The target is the gamma/tau subunit of DNA polymerase III from Actinomycetes, and the sequence used may represent one domain of it. The site is a largely helical surface where aromatic and aliphatic side chains lie among polar loops. Every structure here is modelled, and every effect on binding is a computed prediction rather than a measurement.

Target sequence: MDNLEAPTPQTSGSDLTLDAIKAEWNQLLDQLESRSRTLWLIFFDARLASFDGEVLKLDFRDADKFSTSHDFAFVRDQSKLAILEEIALSIYKVPIKIEVLEFNK

Starting design, a 67-residue minibinder: QEEEEEAEAEDADVTTDERYYRRTKKKKEALIKEAERIIKKKGIKVKSEEDYREKIIKVLERIERAQ

A model of the two together, with the target as the first chain:
Amino acid sequence: MDNLEAPTPQTSGSDLTLDAIKAEWNQLLDQLESRSRTLWLIFFDARLASFDGEVLKLDFRDADKFSTSHDFAFVRDQSKLAILEEIALSIYKVPIKIEVLEFNK
Amino acid sequence: QEEEEEAEAEDADVTTDERYYRRTKKKKEALIKEAERIIKKKGIKVKSEEDYREKIIKVLERIERAQ
């Protein structure tokens, strides 16, 4: 008598794609805004530049010219990124790391 | 919801991200104006554009902490 169990299909986080992240990104931004309007302001202009299966890179070169400088990087520190990662986990069901692309002009 | 049969078929598709972005620009502007009013009302000195951006964020963070 051998086993006849059918394996349960399990989708791991490594199947997450950039397009899938984009599909729910507005929901992530809505949850971010409900936590803090300031965090939303800092991040809502992000372009989702790349995702390699573990790390999502955000690009802020398209951010509105709210000042003569494009650089909000001084306020996008690790503690704020951790909040994005927390919300992303709740939405996408897999842990992802979120990093901001640095701009060297 | 059916609309004009203009020749917009070639790029009539507005993605969810673009619609979200258009809707939220007014929220961004209102938030920034709220901070700018406080900066002016309190006479906060601004030394540069970088300082201005920093003060906008700091003002908004203080408002949130007070709530």

Binder helix 2 lies across target W40, L41 and F44, while binder helix 3 meets target T38, I42, F72, F74 and V75. All substitutions are in the binder. Each mutant is made from and compared with the current lead, initially the starting design.

## Mutant 1

D17A/K28Y/L60F is predicted to bind more weakly and is dropped. In helix 2, A17 gives up a marginal contact, and Y28 covers target W40, L41 and F44 as the lysine did. In helix 3, the bulkier F60 leaves target T38 for L41, and binder E61 also loses T38, which may contribute.

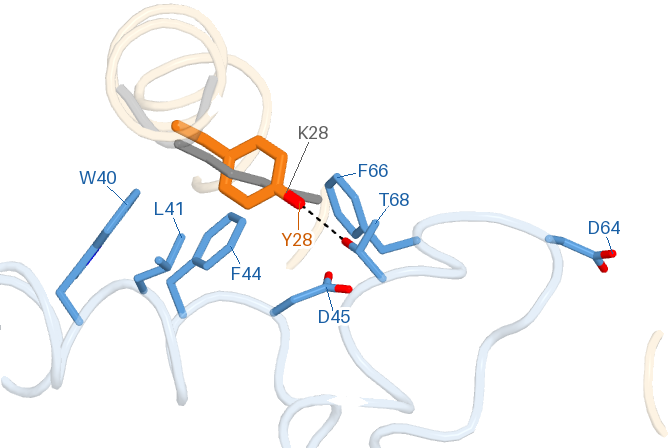
K28Y beside target W40, L41 and F44, with the old side chain gray, the new one orange and target residues blue. Here and below, any dashes link polar atoms that lie close in one sampled model; a bond that most other predictions lack is treated as absent in the text.

## Mutant 2

K27Q/I32G gives a large predicted loss, with no reliable model of the complex. In the current lead, binder K27 forms a salt bridge with target E33, and binder I32 rests against target L41 and F66. Glutamine removes the charge, while glycine removes a hydrophobic side chain and tends to destabilize helices.

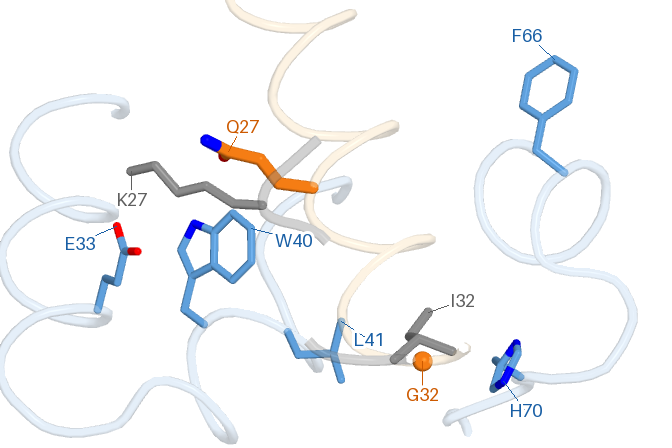
K27Q and I32G with target E33, W40, L41 and F66.

## Mutant 3

D17M/Y20V/I32P is predicted to bind far worse, again without a dependable pose. Valine cannot make the hydrogen bond from binder Y20 to target W40, and proline at 32 probably distorts helix 2. The starting design remains the current lead.

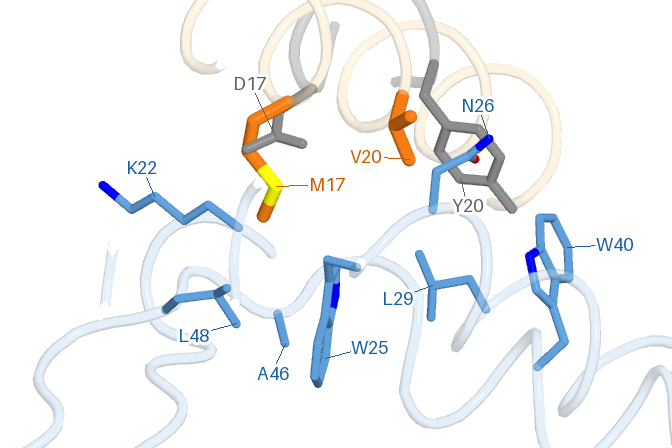
Y20V and D17M near target N26, L29 and W40.

## Mutant 4

D17E/E49D leaves predicted binding about the same and is not kept. Binder position 17 trades a glancing contact with target N26 for one with K22, and position 49 loses its faint contact with target T68. Both substitutions preserve charge at the edge of the interface.

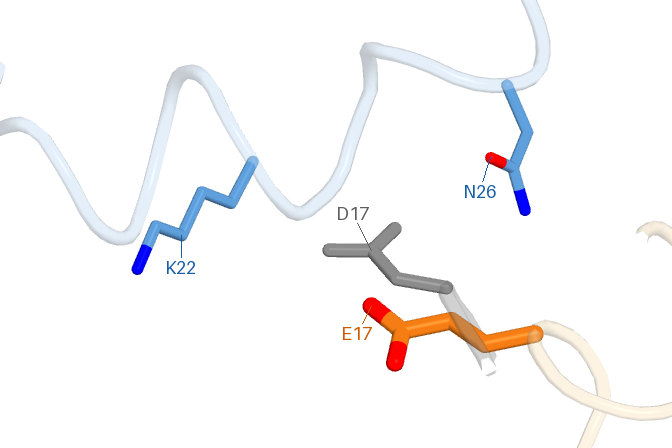
D17E with target K22 and N26.

## Mutant 5

K25L/I57V makes little predicted difference and is set aside. Neither residue at binder position 25 engages the target steadily. In helix 3, the smaller V57 keeps target I42 and F72 but no longer reaches T38 or V75, apparently at little cost.

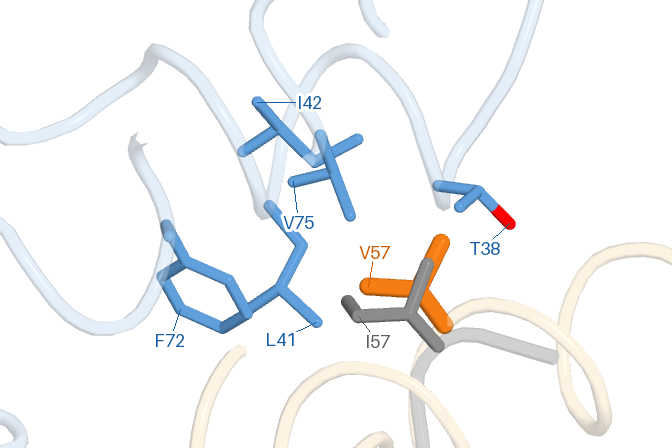
I57V among target T38, I42, F72 and V75.

## Mutant 6

Y20L/Y21N is predicted to bind about as well as the current lead, which stays. The binder tyrosines had hydrogen-bonded to target W40 and D45, respectively, and neither replacement makes a lasting contact. This stretch of helix 2 therefore seems to contribute little.

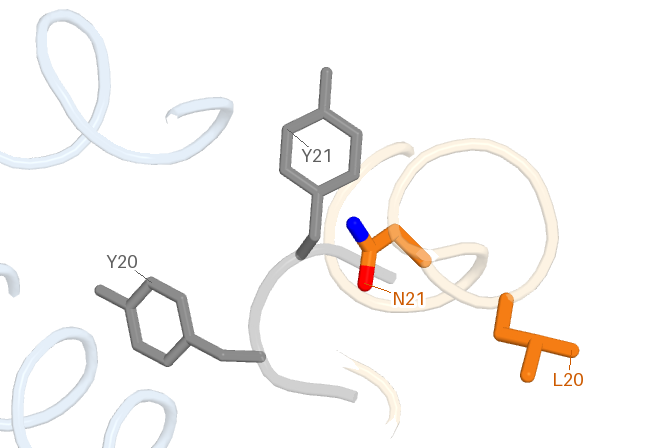
Y20L and Y21N, with the old binder laid onto the new pose and no target residue near enough to draw.

## Mutant 7

T24N/K28R/E54I is predicted to bind more tightly and becomes the current lead. Binder N24 keeps the threonine's contacts with target W40 and F44. R28 retains the lysine's packing and adds a salt bridge to target D45. I54 replaces a carboxylate against target F74 with a hydrophobic group, plausibly a better partner for the ring. The individual contributions are unresolved.

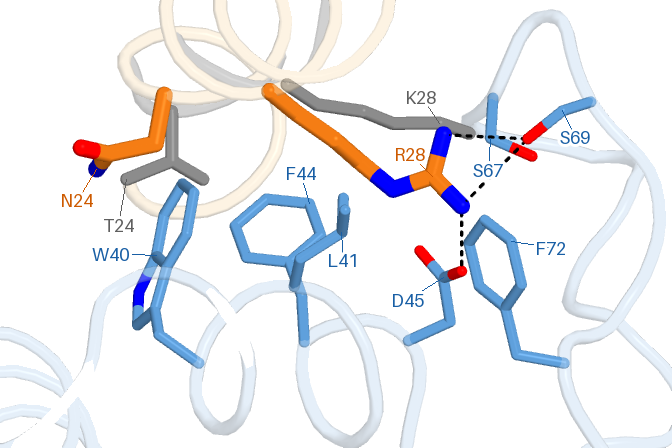
K28R and T24N beside target W40, L41, F44 and D45.

## Mutant 8

E29S/R53D brings a predicted gain and is carried forward. Binder position 29 has no stable contact before or after. R53 had been touching only target F72, whereas the shorter D53 fits against the target's H70–F72 loop, hydrogen-bonding to H70 and the D71 backbone. That fit is the likelier explanation. The gain comes despite binder R28 losing its salt bridge.

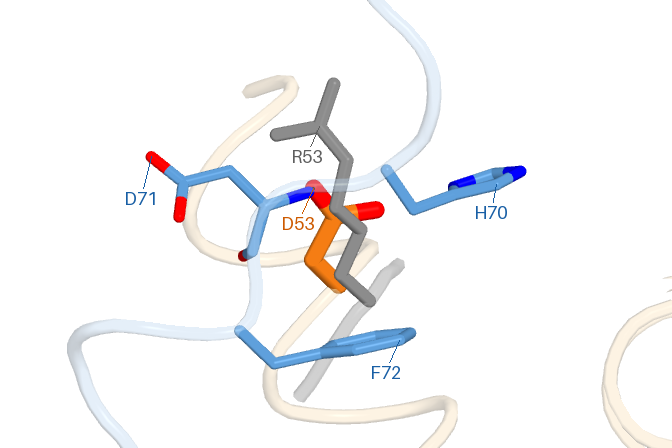
R53D against target H70, D71 and F72.

## Mutant 9

For R28Y/I32E/I57L, the prediction is a large loss, and no credible complex emerges. Glutamate puts a charge where binder I32 lay against target L41, H70 and F72, a likely penalty. The altered shapes at binder positions 28 and 57, both on hydrophobic target surfaces, may add to it.

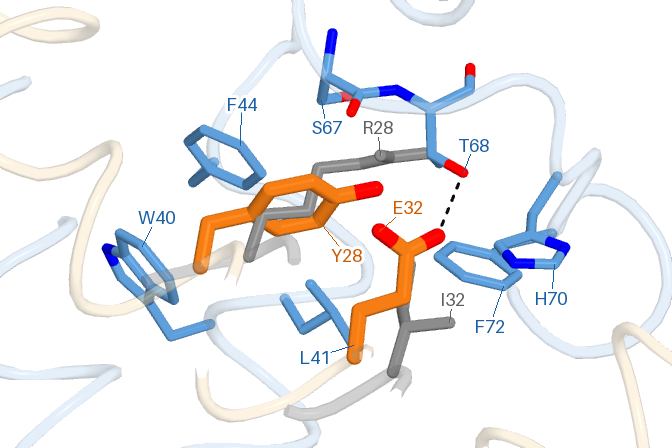
R28Y and I32E with target L41, F44, H70 and F72.

## Mutant 10

Y20R/I57V is predicted to bind far more tightly and takes over as the current lead. Binder R20 keeps only target N26 among the tyrosine's partners. V57 releases target T38 but holds I42, F72 and V75. These reduced contacts do not explain the gain, and I57V was part of a neutral pair in mutant 5, so neither substitution can be credited alone.

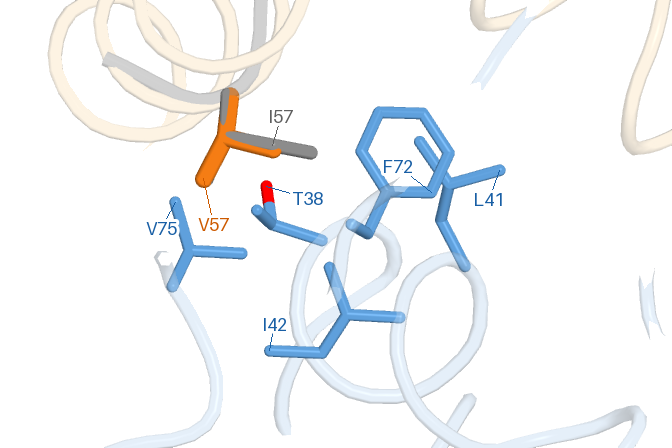
I57V with target T38, I42, F72 and V75.

## Mutant 11

With K27A/E64D, predicted binding is essentially unchanged, and the current lead stands. Binder A27 loses the salt bridge to target E33 but still touches W40. D64 keeps hydrogen bonds to target S36 and T38, and exchanges backbone hydrogen bonds for a salt bridge with target R37. The E33 pairing seems dispensable, unless the new bridge compensates.

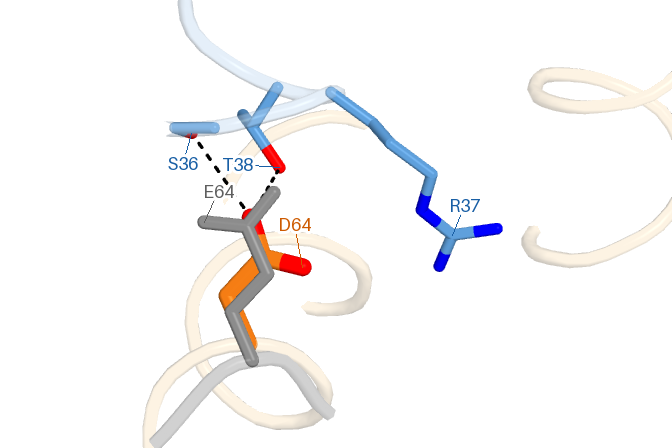
E64D beside target S36, R37 and T38.

## Mutant 12

I32Y/L60N is predicted to bind much more weakly, and the pose shifts. Binder Y32 keeps target L41 but loses H70 and F72, suggesting that the ring fits poorly. N60 swaps packing on target T38 for hydrogen bonds to R37 and T38. The shift also brings binder E50 close to the like-charged target D71.

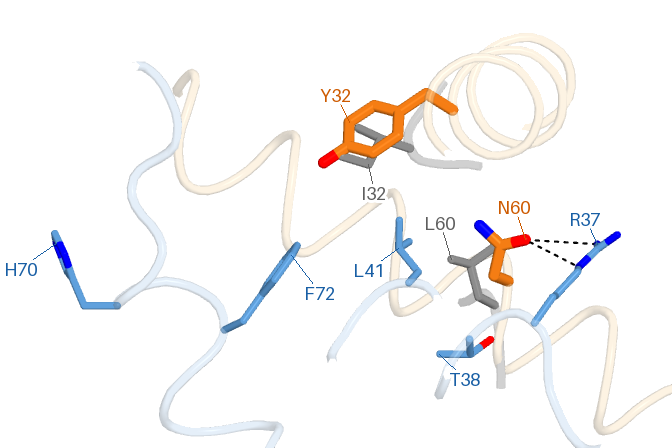
I32Y and L60N with target R37, T38, L41, H70 and F72.

## Mutant 13

E50A/D53E/E64D produces a large predicted loss. Binder A50 leaves target F74, and D64 pairs with target R37 but loses S36. The longer E53 hydrogen-bonds to target S69 instead of H70 and the D71 backbone. Because E64D was tolerated in mutant 11, suspicion falls mainly on the other substitutions.

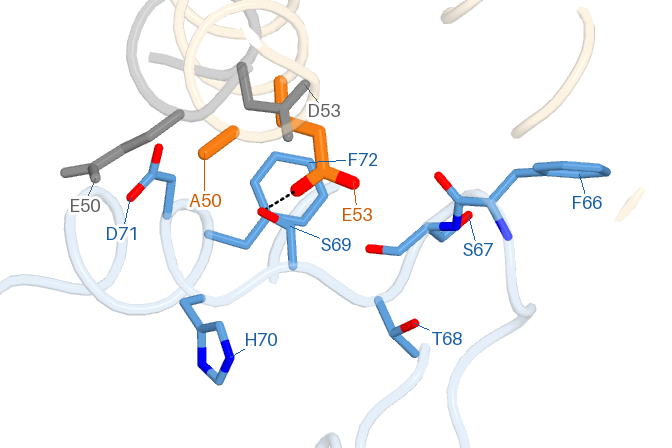
D53E and E50A with target S69, H70, D71 and F72.

## Mutant 14

E50D/I54M is predicted to bind worse. Binder D50 still touches target F74, but M54 only grazes F74 and V75, where isoleucine sat firmly. A compact, branched side chain may suit this patch better than flexible methionine.

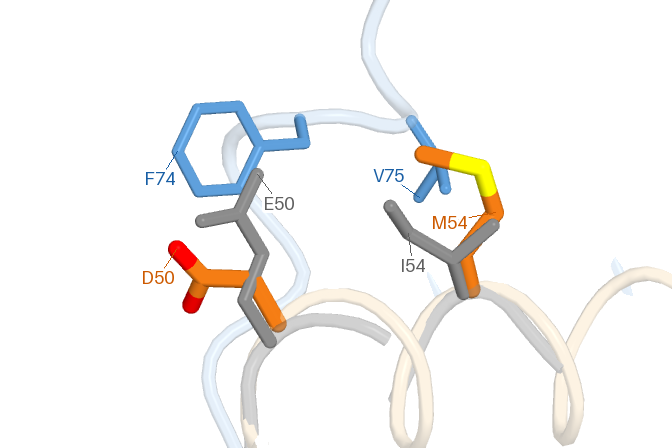
I54M and E50D beside target F74 and V75.

## Mutant 15

D53R/V57I, which restores two starting residues, is predicted to bind far worse. Binder I57 regains target T38, but R53 loses target H70 and the hydrogen bond to the D71 backbone. This supports a role for aspartate at 53, without excluding one for valine at 57.

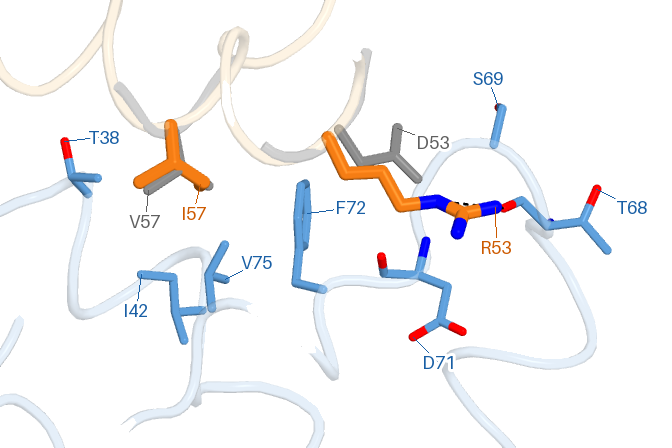
D53R and V57I with target T38, I42, D71 and F72.

## Mutant 16

E8G/K25L has no appreciable predicted effect and is not adopted. Binder position 8, in helix 1, stays out of the interface. L25 settles against target F66, which the lysine only brushed, with no evident benefit.

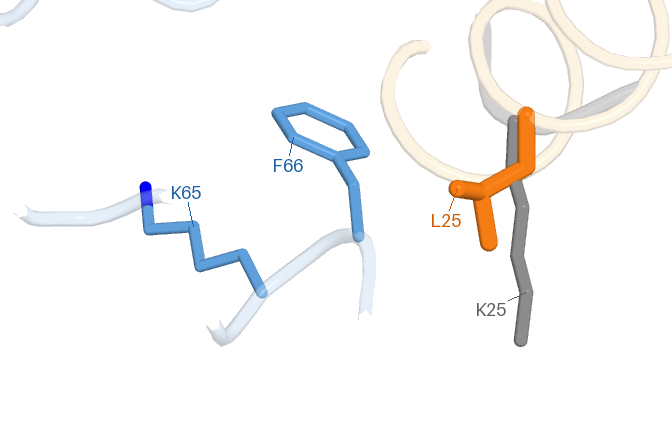
K25L next to target K65 and F66.

## Mutant 17

K42L/D53N/I54E results in a predicted loss. Binder position 42 makes no persistent contact in either form. N53 preserves the bond to the target D71 backbone but not the one to H70, and E54 keeps target V75 while losing F74. Either helix 3 substitution could be responsible.

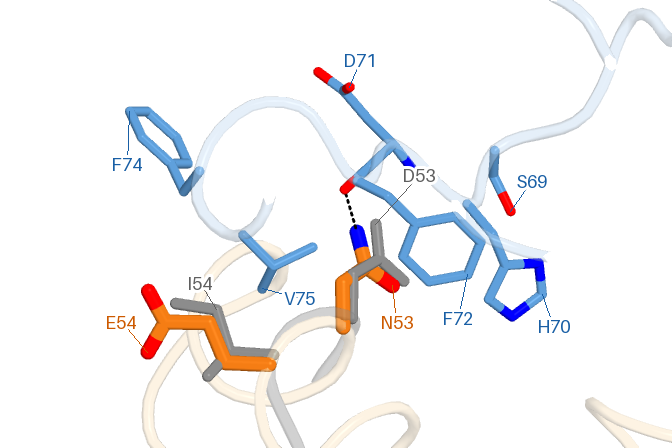
D53N and I54E with target H70, D71, F74 and V75.

## Mutant 18

R28V/E34D/E50A is predicted to bind more weakly. In the current lead, binder R28 reaches target F66 and hydrogen-bonds to S67, whereas V28 touches only target W40, L41 and F44. D34 loses the glutamate's salt bridge to target R37, while A50 still meets target F74. Shorter reach at 28 and 34 is a plausible cause.

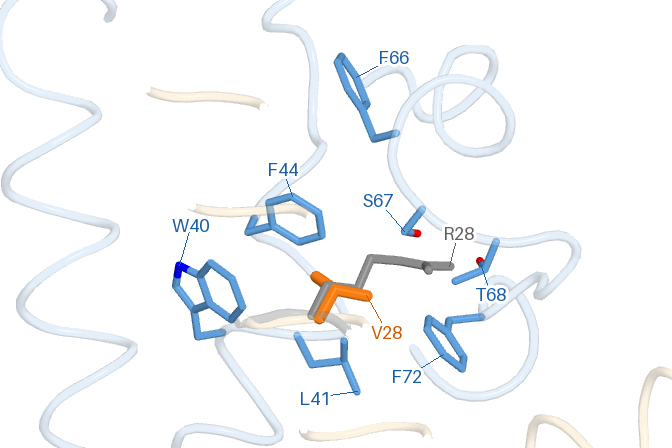
R28V with target W40, L41, F44, F66 and S67.

## Mutant 19

R20L/K25E/E50K is neutral in predicted binding and is not kept. Binder L20 only skims target N26, E25 gains packing on target F66 and a hydrogen bond to the S67 backbone, and K50 stays on target F74 despite its reversed charge. These positions appear permissive, although opposing effects could cancel.

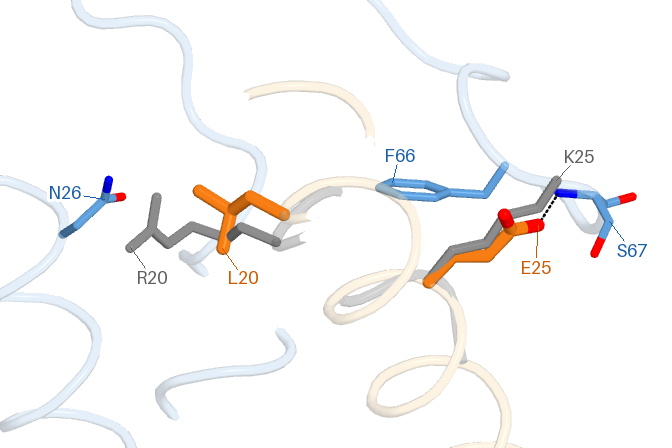
K25E and R20L with target N26, F66 and S67.

## Final design and target preferences

The best design is mutant 10, which carries Y20R/T24N/K28R/E29S/R53D/E54I/I57V. It is predicted to bind far better than the starting design, with a confidently modelled interface.

Final sequence: QEEEEEAEAEDADVTTDERRYRRNKKKRSALIKEAERIIKKKGIKVKSEEDYDIKIVKVLERIERAQ

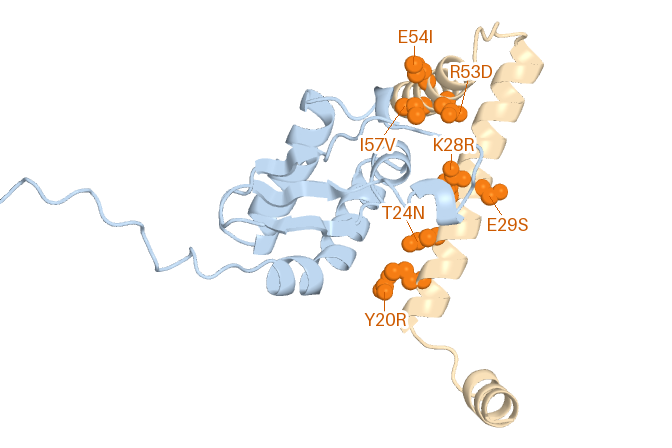
The final complex, with the target pale blue, the binder pale orange and side chains that differ from the start as orange spheres.

The predictions favor compact, branched hydrophobic residues at the center of the interface, although no substitution was tested alone. These are binder I32 against target L41, H70 and F72, I54 against target F74 and V75, and V57 against target I42, F72 and V75. Binder L31 and L60 extend this packing to target W40 and T38, respectively.

Around that core, the models favor aspartate at binder position 53 for the target H70–D71 loop, and a long arginine at 28 spanning target L41, F44, F66 and S67. They also support acidic residues at binder positions 34 and 64 for the target S36–T38 segment. Binder positions 17, 20, 21, 25 and 27 appear more tolerant.

The clearest thing to avoid is replacing binder I32, since every mutant with glycine, proline, glutamate or tyrosine there shows a large predicted loss. Lengthening or neutralizing binder D53, placing methionine or glutamate at 54, and placing phenylalanine or asparagine at 60 also accompany weaker predicted binding.